# Fitting a nanobody to SpoVG, substitution by substitution

The surface this nanobody covers on the septation protein SpoVG, from Heliobacteriaceae, has two parts. One is a helix near the end of the chain, where greasy methionines lie among charged side chains. The other is a strand near the beginning, along with the loop that follows it. All structures and binding outcomes here are computer predictions, not measurements.

Target sequence: MTEVRFNQVNLHGAVKALVSVTIDDSFAVHEIKVIEGKNGLFIAMPSQVLPDGTYQDIVHPLTQETRDYISNILLEAFNSMVEEMNTMKRT

Starting nanobody: QLQLVESGGGLVQAGGSLRLSCTASGSTKMMGWFRQGPGKEREFVAVIHLDYSATYYVDSVKGRFTISRDNAKNTLYLQMNSLKSEDTAVYYCAAIGAYSPDNEVYWGKGTRVTVSS

Here is the predicted structure of the unmutated complex.
Amino acid sequence: MTEVRFNQVNLHGAVKALVSVTIDDSFAVHEIKVIEGKNGLFIAMPSQVLPDGTYQDIVHPLTQETRDYISNILLEAFNSMVEEMNTMKRT
Amino acid sequence: QLQLVESGGGLVQAGGSLRLSCTASGSTKMMGWFRQGPGKEREFVAVIHLDYSATYYVDSVKGRFTISRDNAKNTLYLQMNSLKSEDTAVYYCAAIGAYSPDNEVYWGKGTRVTVSS
């Protein structure tokens, strides 16, 4: 990943941000989400709702190892950004 | 030592537009706008995180104000549209330096915006 953007940051909702990533300066993925679940924040890949009400990823890592790697990078970036925003707002 | 210089304040009619600028003397990772209206505490307006292009606004300005940055000029902007009398304030630029382990916040001296009805 060569670029990460956080769009539509919403610190009071369950969907905290939309994420756009650029891979190798050549491929962009949009609509990745930072979501607050019962057990903390997690990353959801872009998905669509199927007729039976379930979700299907339309862009996703092919291995769990890659999924965990991407998730850790994005969550660390998001948490760092929020900490900096809160510091600025408090002063 | 990060120095911030605001400009672009002035008198404008309600419904009008104004663009504020803030030039930073060094590299920043986060910049934002705050304002202090008459008899009020300073309040957050908008922030941009420069590494992630992330923006966040106070609800009262969403859809009317746009924060942006010209990286080549090291300049932060606030485009203010559909101005209201309650937007009257001194507007301050704030920043966190790119290599600030303590996340120290630097402030400009402010630029005055007056919205007449």

Residues are numbered sequentially along each chain, not by an antibody scheme. The target's helix presents A77, M81, E84, M85, T87, M88 and K89, with T91 just beyond. Its strand and loop supply V4, R5, F6 and V9 through H12. Each mutant is made from the best design so far.

## Y52A

Binder Y52 lies against target V4, F6, A77 and M81, bridging strand and helix, and its backbone hydrogen-bonds to that of F6. The modeled complex suggests that cutting it to alanine greatly loosens binding compared with the starting design.

No reliable pose emerges. Alanine can still make backbone hydrogen bonds, so the missing ring is the likely cause.

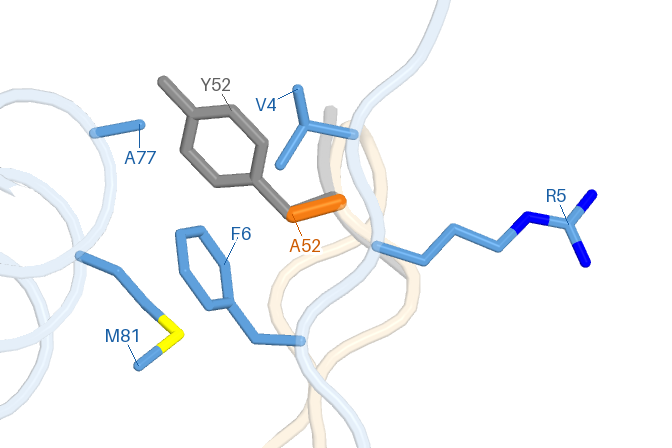
Y52A beside target V4, R5, F6, A77 and M81, with the old side chain gray, the new one orange and target residues blue. Dashes in these pictures mark polar contacts in a single prediction; only those that persist from model to model count as bonds in the text.

## H49V

Binder H49 touches target M81 and hydrogen-bonds to E84. For predicted binding, replacing it with valine is detrimental.

The mutant cannot be placed on the target with confidence. Valine is short and nonpolar, so it probably sacrifices both reach and hydrogen bonding.

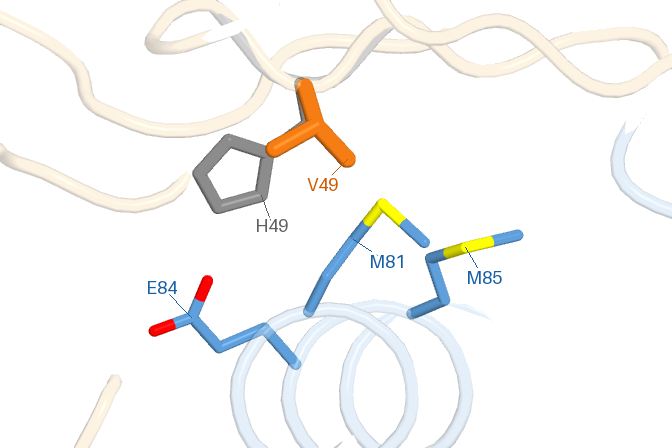
H49V, laid onto the earlier design's pose, with target M81, E84 and M85.

## H49M

The same histidine, next to target M81 and E84, now becomes a longer, flexible methionine. H49M is likely detrimental to binding relative to the starting design.

Methionine reaches target M81 but makes no hydrogen bond. Binder I96 also loses target E84, and binder V105 loses target M88. Greasy contact alone seems insufficient at position 49.

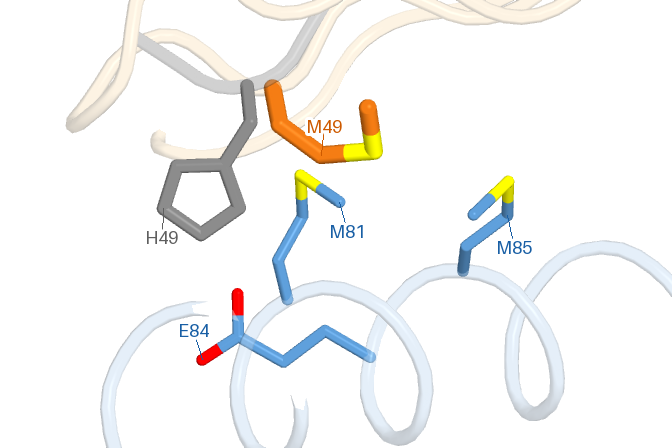
H49M with target M81, E84 and M85.

## Y52F+S53A

This mutant removes the hydroxyls from binder Y52, between the target's strand and helix, and binder S53, against target R5. Modeling suggests that binding is about unchanged, and the starting design stays.

Binder F52 keeps target V4, F6, A77 and the backbone hydrogen bond, though not M81, while binder A53 still meets target R5. The ring at 52 appears to matter more than either hydroxyl.

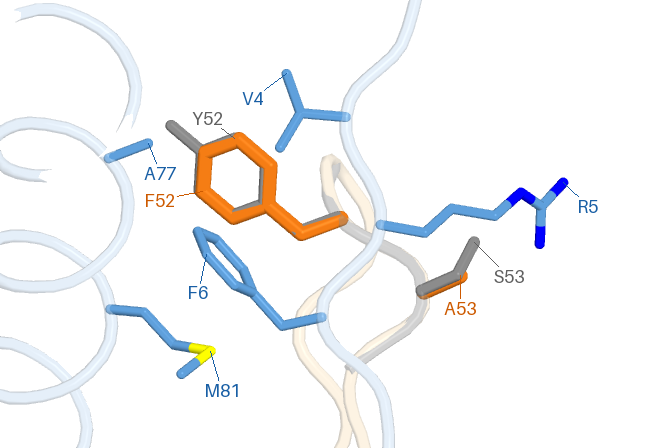
Y52F+S53A with target V4, R5, F6, A77 and M81.

## S53Y+A94S

Binder S53, beside target R5, becomes tyrosine, and binder A94, beside target M88, becomes serine. For predicted binding, the pair is beneficial, and both substitutions carry forward.

Each new residue keeps its predecessor's partner. Tyrosine may give the long arginine side chain a broader face to rest on, but the contacts do not explain the gain, and neither substitution can be credited alone.

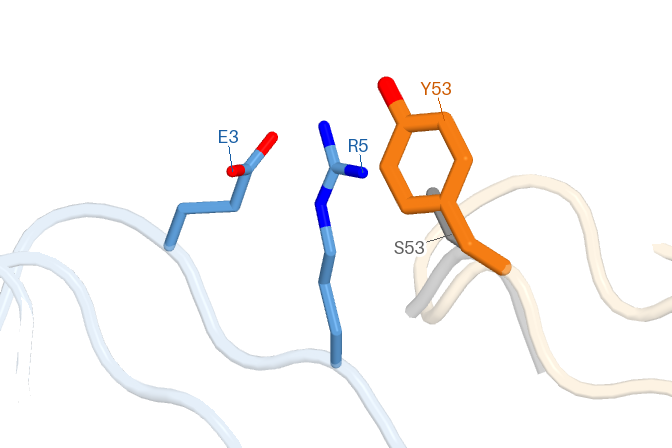
S53Y with target E3 and R5.

## H49N+Y53S

Binder H49, which engages target M81 and E84, becomes asparagine, while binder Y53, on target R5, returns to serine. The combination is likely very detrimental to binding relative to the best design so far.

The nanobody shifts. Its N49 hydrogen-bonds to target E84 but leaves M81, and its S53 pairs backbones with target V4. Among other rearrangements, binder M30 and V47 lose target M85. Removing both rings may leave too little bulk to hold the original pose.

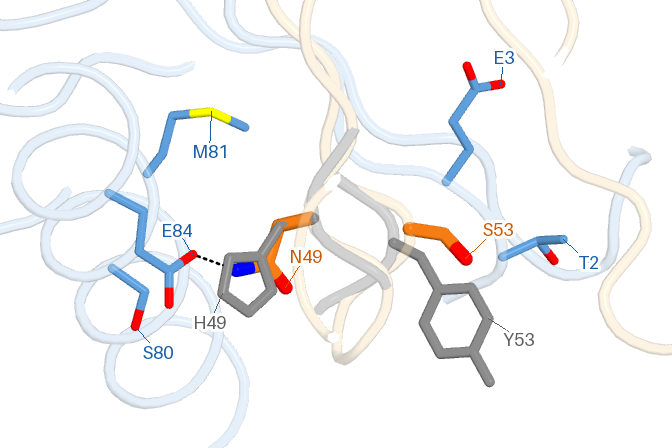
H49N+Y53S, with the old binder laid onto the new pose, near target T2, E3, S80, M81 and E84.

## G32Q+Y53A

Binder G32, which only grazes target M88, becomes glutamine, and binder Y53, on target R5, becomes alanine. The prediction is that binding loosens sharply versus the best design so far.

There is no dependable pose to inspect. Glutamine may crowd a space that suits glycine, losing the tyrosine may hurt, or both.

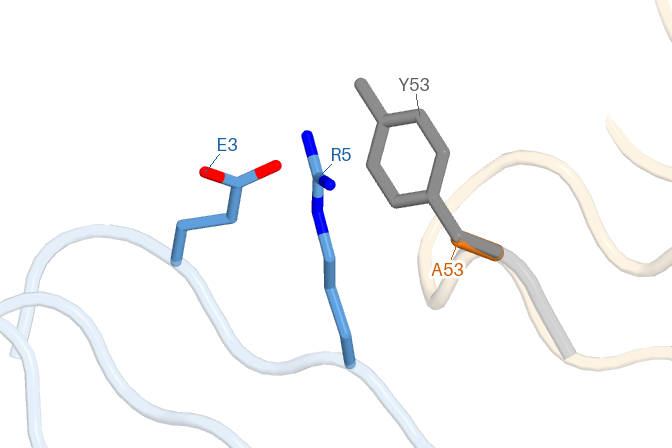
Y53A with target E3 and R5.

## Y56A

Binder Y56 rests against target V9, L11 and M85 and hydrogen-bonds to H12. For computed binding, alanine here is detrimental.

Binder A56 makes no lasting contact with the target. Spanning the gap between the target's loop and helix probably takes a large side chain.

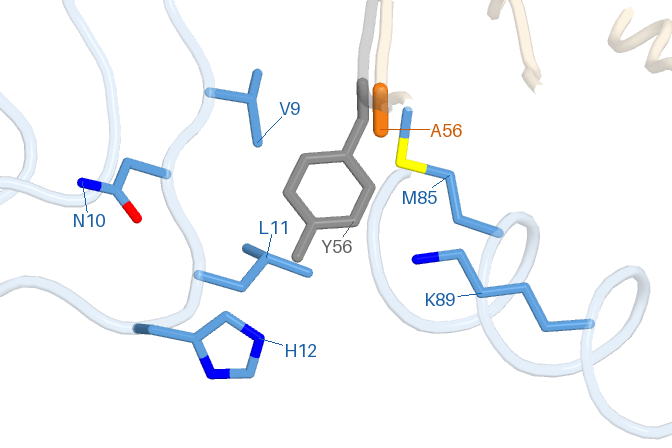
Y56A with target V9, N10, L11, H12, M85 and K89.

## G32Y+Y52W

Both positions grow: binder G32, at the fringe of target M88, and binder Y52, among target V4, F6, A77 and M81. The pair is likely to be far worse for binding than the best design so far.

No convincing complex forms in the model. Either ring could be too large. Both mutants that enlarge G32 fare badly, which hints at limited room there, but each carries another substitution.

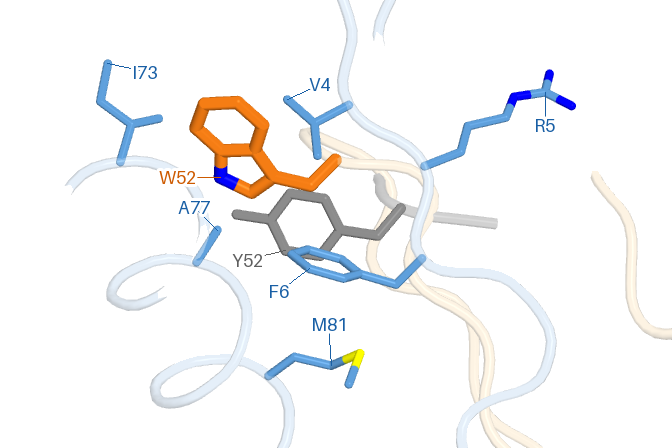
Y52W with target V4, R5, F6, I73, A77 and M81.

## H49W

Binder H49, still touching target M81 and hydrogen-bonded to E84, becomes tryptophan. The modeled complex suggests that this tightens binding, making it the best design so far.

Binder W49 lies against target M81 and M85 and hydrogen-bonds to the backbone of M81. Binder F44 moves from target K89 to M85, and binder A54 loses target M81. Like histidine, tryptophan has a ring NH to donate, and its larger surface probably suits the methionines better.

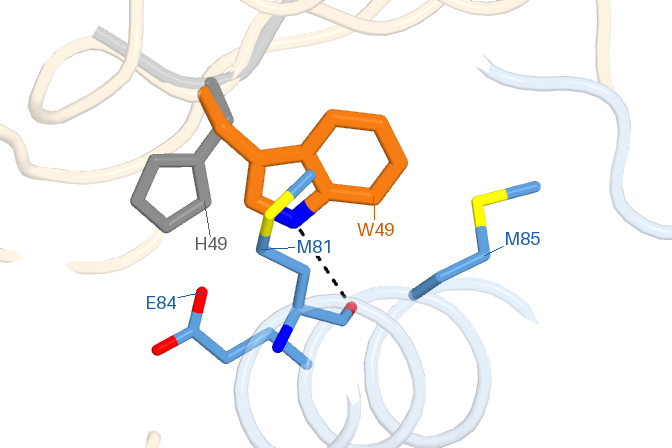
H49W with target M81, E84 and M85.

## I96W

Binder I96 sits against target E84 and M88. For predicted binding, tryptophan at this position is detrimental.

The new ring touches target E84 and T87 but not M88, and binder V105 loses target T87. The tryptophan seems to give up a methionine only to take over a neighbor's contact.

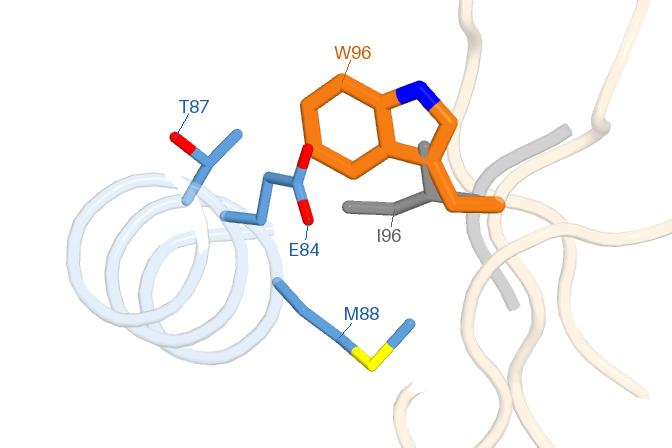
I96W with target E84, T87 and M88.

## W49F

Binder W49 covers target M81 and M85 and bonds to the M81 backbone. Phenylalanine in its place is likely very detrimental to binding relative to the best design so far.

Binder F49 touches the same methionines without the hydrogen bond. Binder F44 slips from target M85 back to K89, and binder Y52 loses target M81. Being aromatic is apparently not enough: tryptophan's NH, its size or both seem to matter.

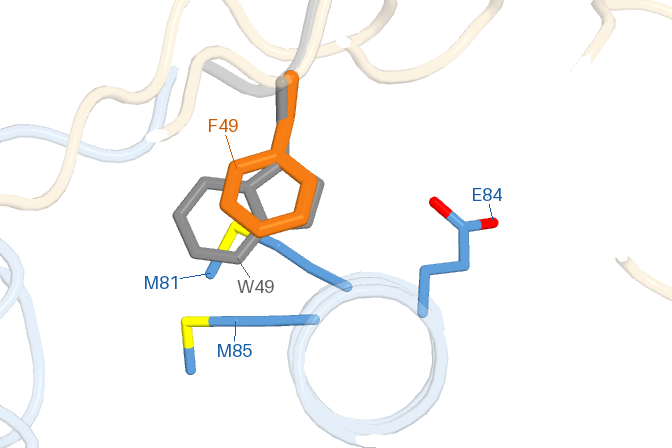
W49F with target M81, E84 and M85.

## S94Q

Binder S94, against target M88, becomes the longer glutamine. The modeled complex suggests looser binding than in the best design so far.

Yet binder Q94 keeps that contact and adds hydrogen bonds to target T91 and the M88 backbone, while binder W49 gains one to target E84. The contacts do not explain the loss. Possibly, confining a flexible polar side chain and stripping its water costs more than the bonds repay.

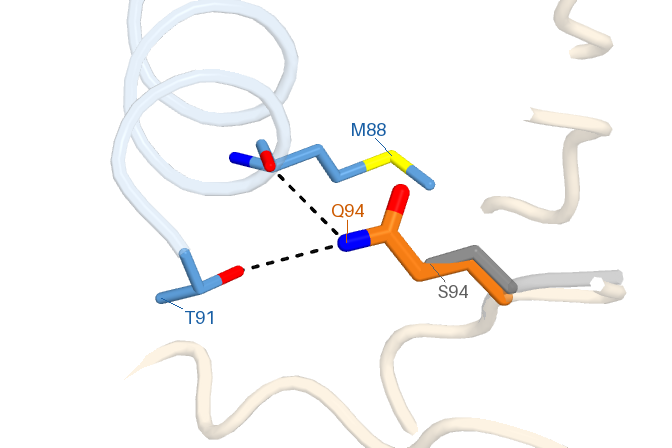
S94Q with target M88 and T91.

## W49Y+V105T

Binder W49, on target M81 and M85, becomes tyrosine, and binder V105, on target T87, M88 and T91, becomes threonine. For predicted binding, the pair is strongly detrimental.

The pose is too uncertain to read. Tyrosine may share phenylalanine's shortcomings, since its hydroxyl sits differently from tryptophan's NH. Threonine also puts a polar group beside a methionine, so the blame cannot be assigned.

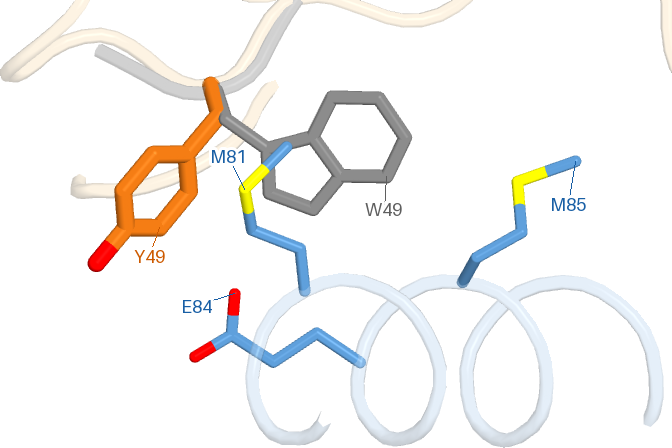
W49Y, laid onto the earlier design's pose, with target M81, E84 and M85.

## T55M+V105N

Binder T55, which just brushes target V9, becomes methionine, and binder V105, against target T87, M88 and T91, becomes asparagine. Together they are likely detrimental to binding relative to the best design so far.

Binder M55 remains peripheral, while binder N105 trades valine's packing for a hydrogen bond to target T91. That trade is a plausible cause, though it is not tested alone.

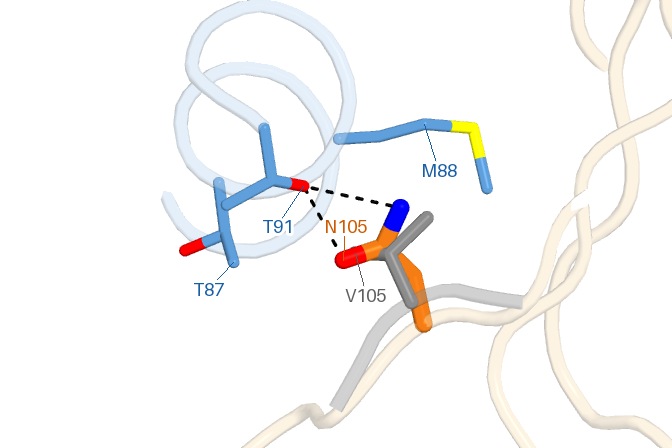
V105N with target T87, M88 and T91.

## M30F

Binder M30 nestles among target E84, M85 and M88. The modeled complex suggests that phenylalanine here tightens binding versus the best design so far, and the substitution is kept.

Binder F30 has the same partners. Nearby, binder W49 exchanges target M85 for V9, and binder Y56 loses its hydrogen bond to target H12. A rigid, flat ring may fill this patch of helix better than a flexible chain.

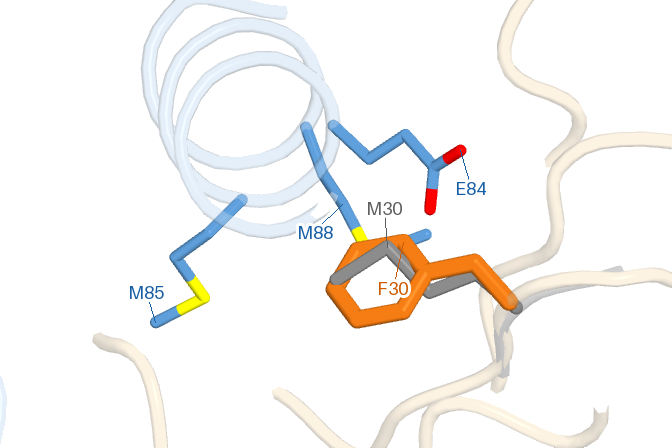
M30F with target E84, M85 and M88.

## M30F+H49W+S53Y+A94S

The best design overall carries these four substitutions. It is predicted to bind far better than the starting nanobody, and its interface is modeled with confidence.

Final sequence: QLQLVESGGGLVQAGGSLRLSCTASGSTKFMGWFRQGPGKEREFVAVIWLDYYATYYVDSVKGRFTISRDNAKNTLYLQMNSLKSEDTAVYYCSAIGAYSPDNEVYWGKGTRVTVSS

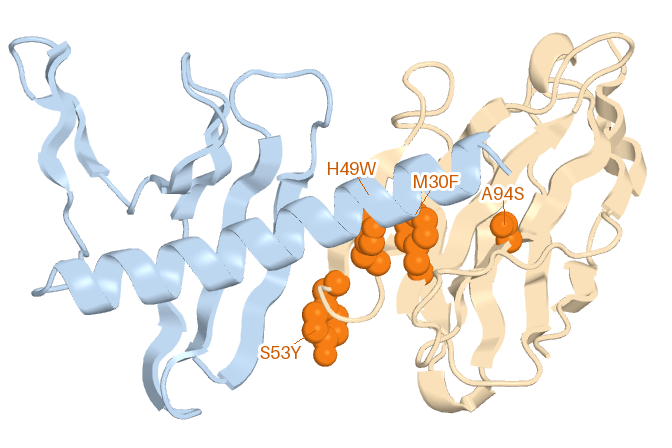
The whole final complex, with the target pale blue, the binder pale orange and the side chains of M30F, H49W, S53Y and A94S as orange spheres.

## What SpoVG wants from a binder

The predictions favor aromatic side chains fitted around the target's methionine-rich helix. At binder position 49 they prefer tryptophan, which both covers target M81 and hydrogen-bonds to its backbone. At binder position 30 they prefer phenylalanine, against target E84, M85 and M88.

Toward the target's strand and loop, they favor tyrosine at binder position 52, with phenylalanine apparently tolerated, and tyrosine at 56. Binder Y53 and S94 are favored as a pair. Along the helix, the best model retains compact, nonpolar binder I96 and V105, and a salt bridge from binder K29 to target E84.

The predictions argue against trimming binder positions 52 or 56 to alanine, putting a purely nonpolar residue at 49, or introducing glutamine at 94 or tryptophan at 96. More tentatively, because the evidence comes from paired substitutions, they disfavor bulk at 32 and polar residues at 105. On this surface, extra hydrogen bonds seem to help predicted binding only when the side chain also fits.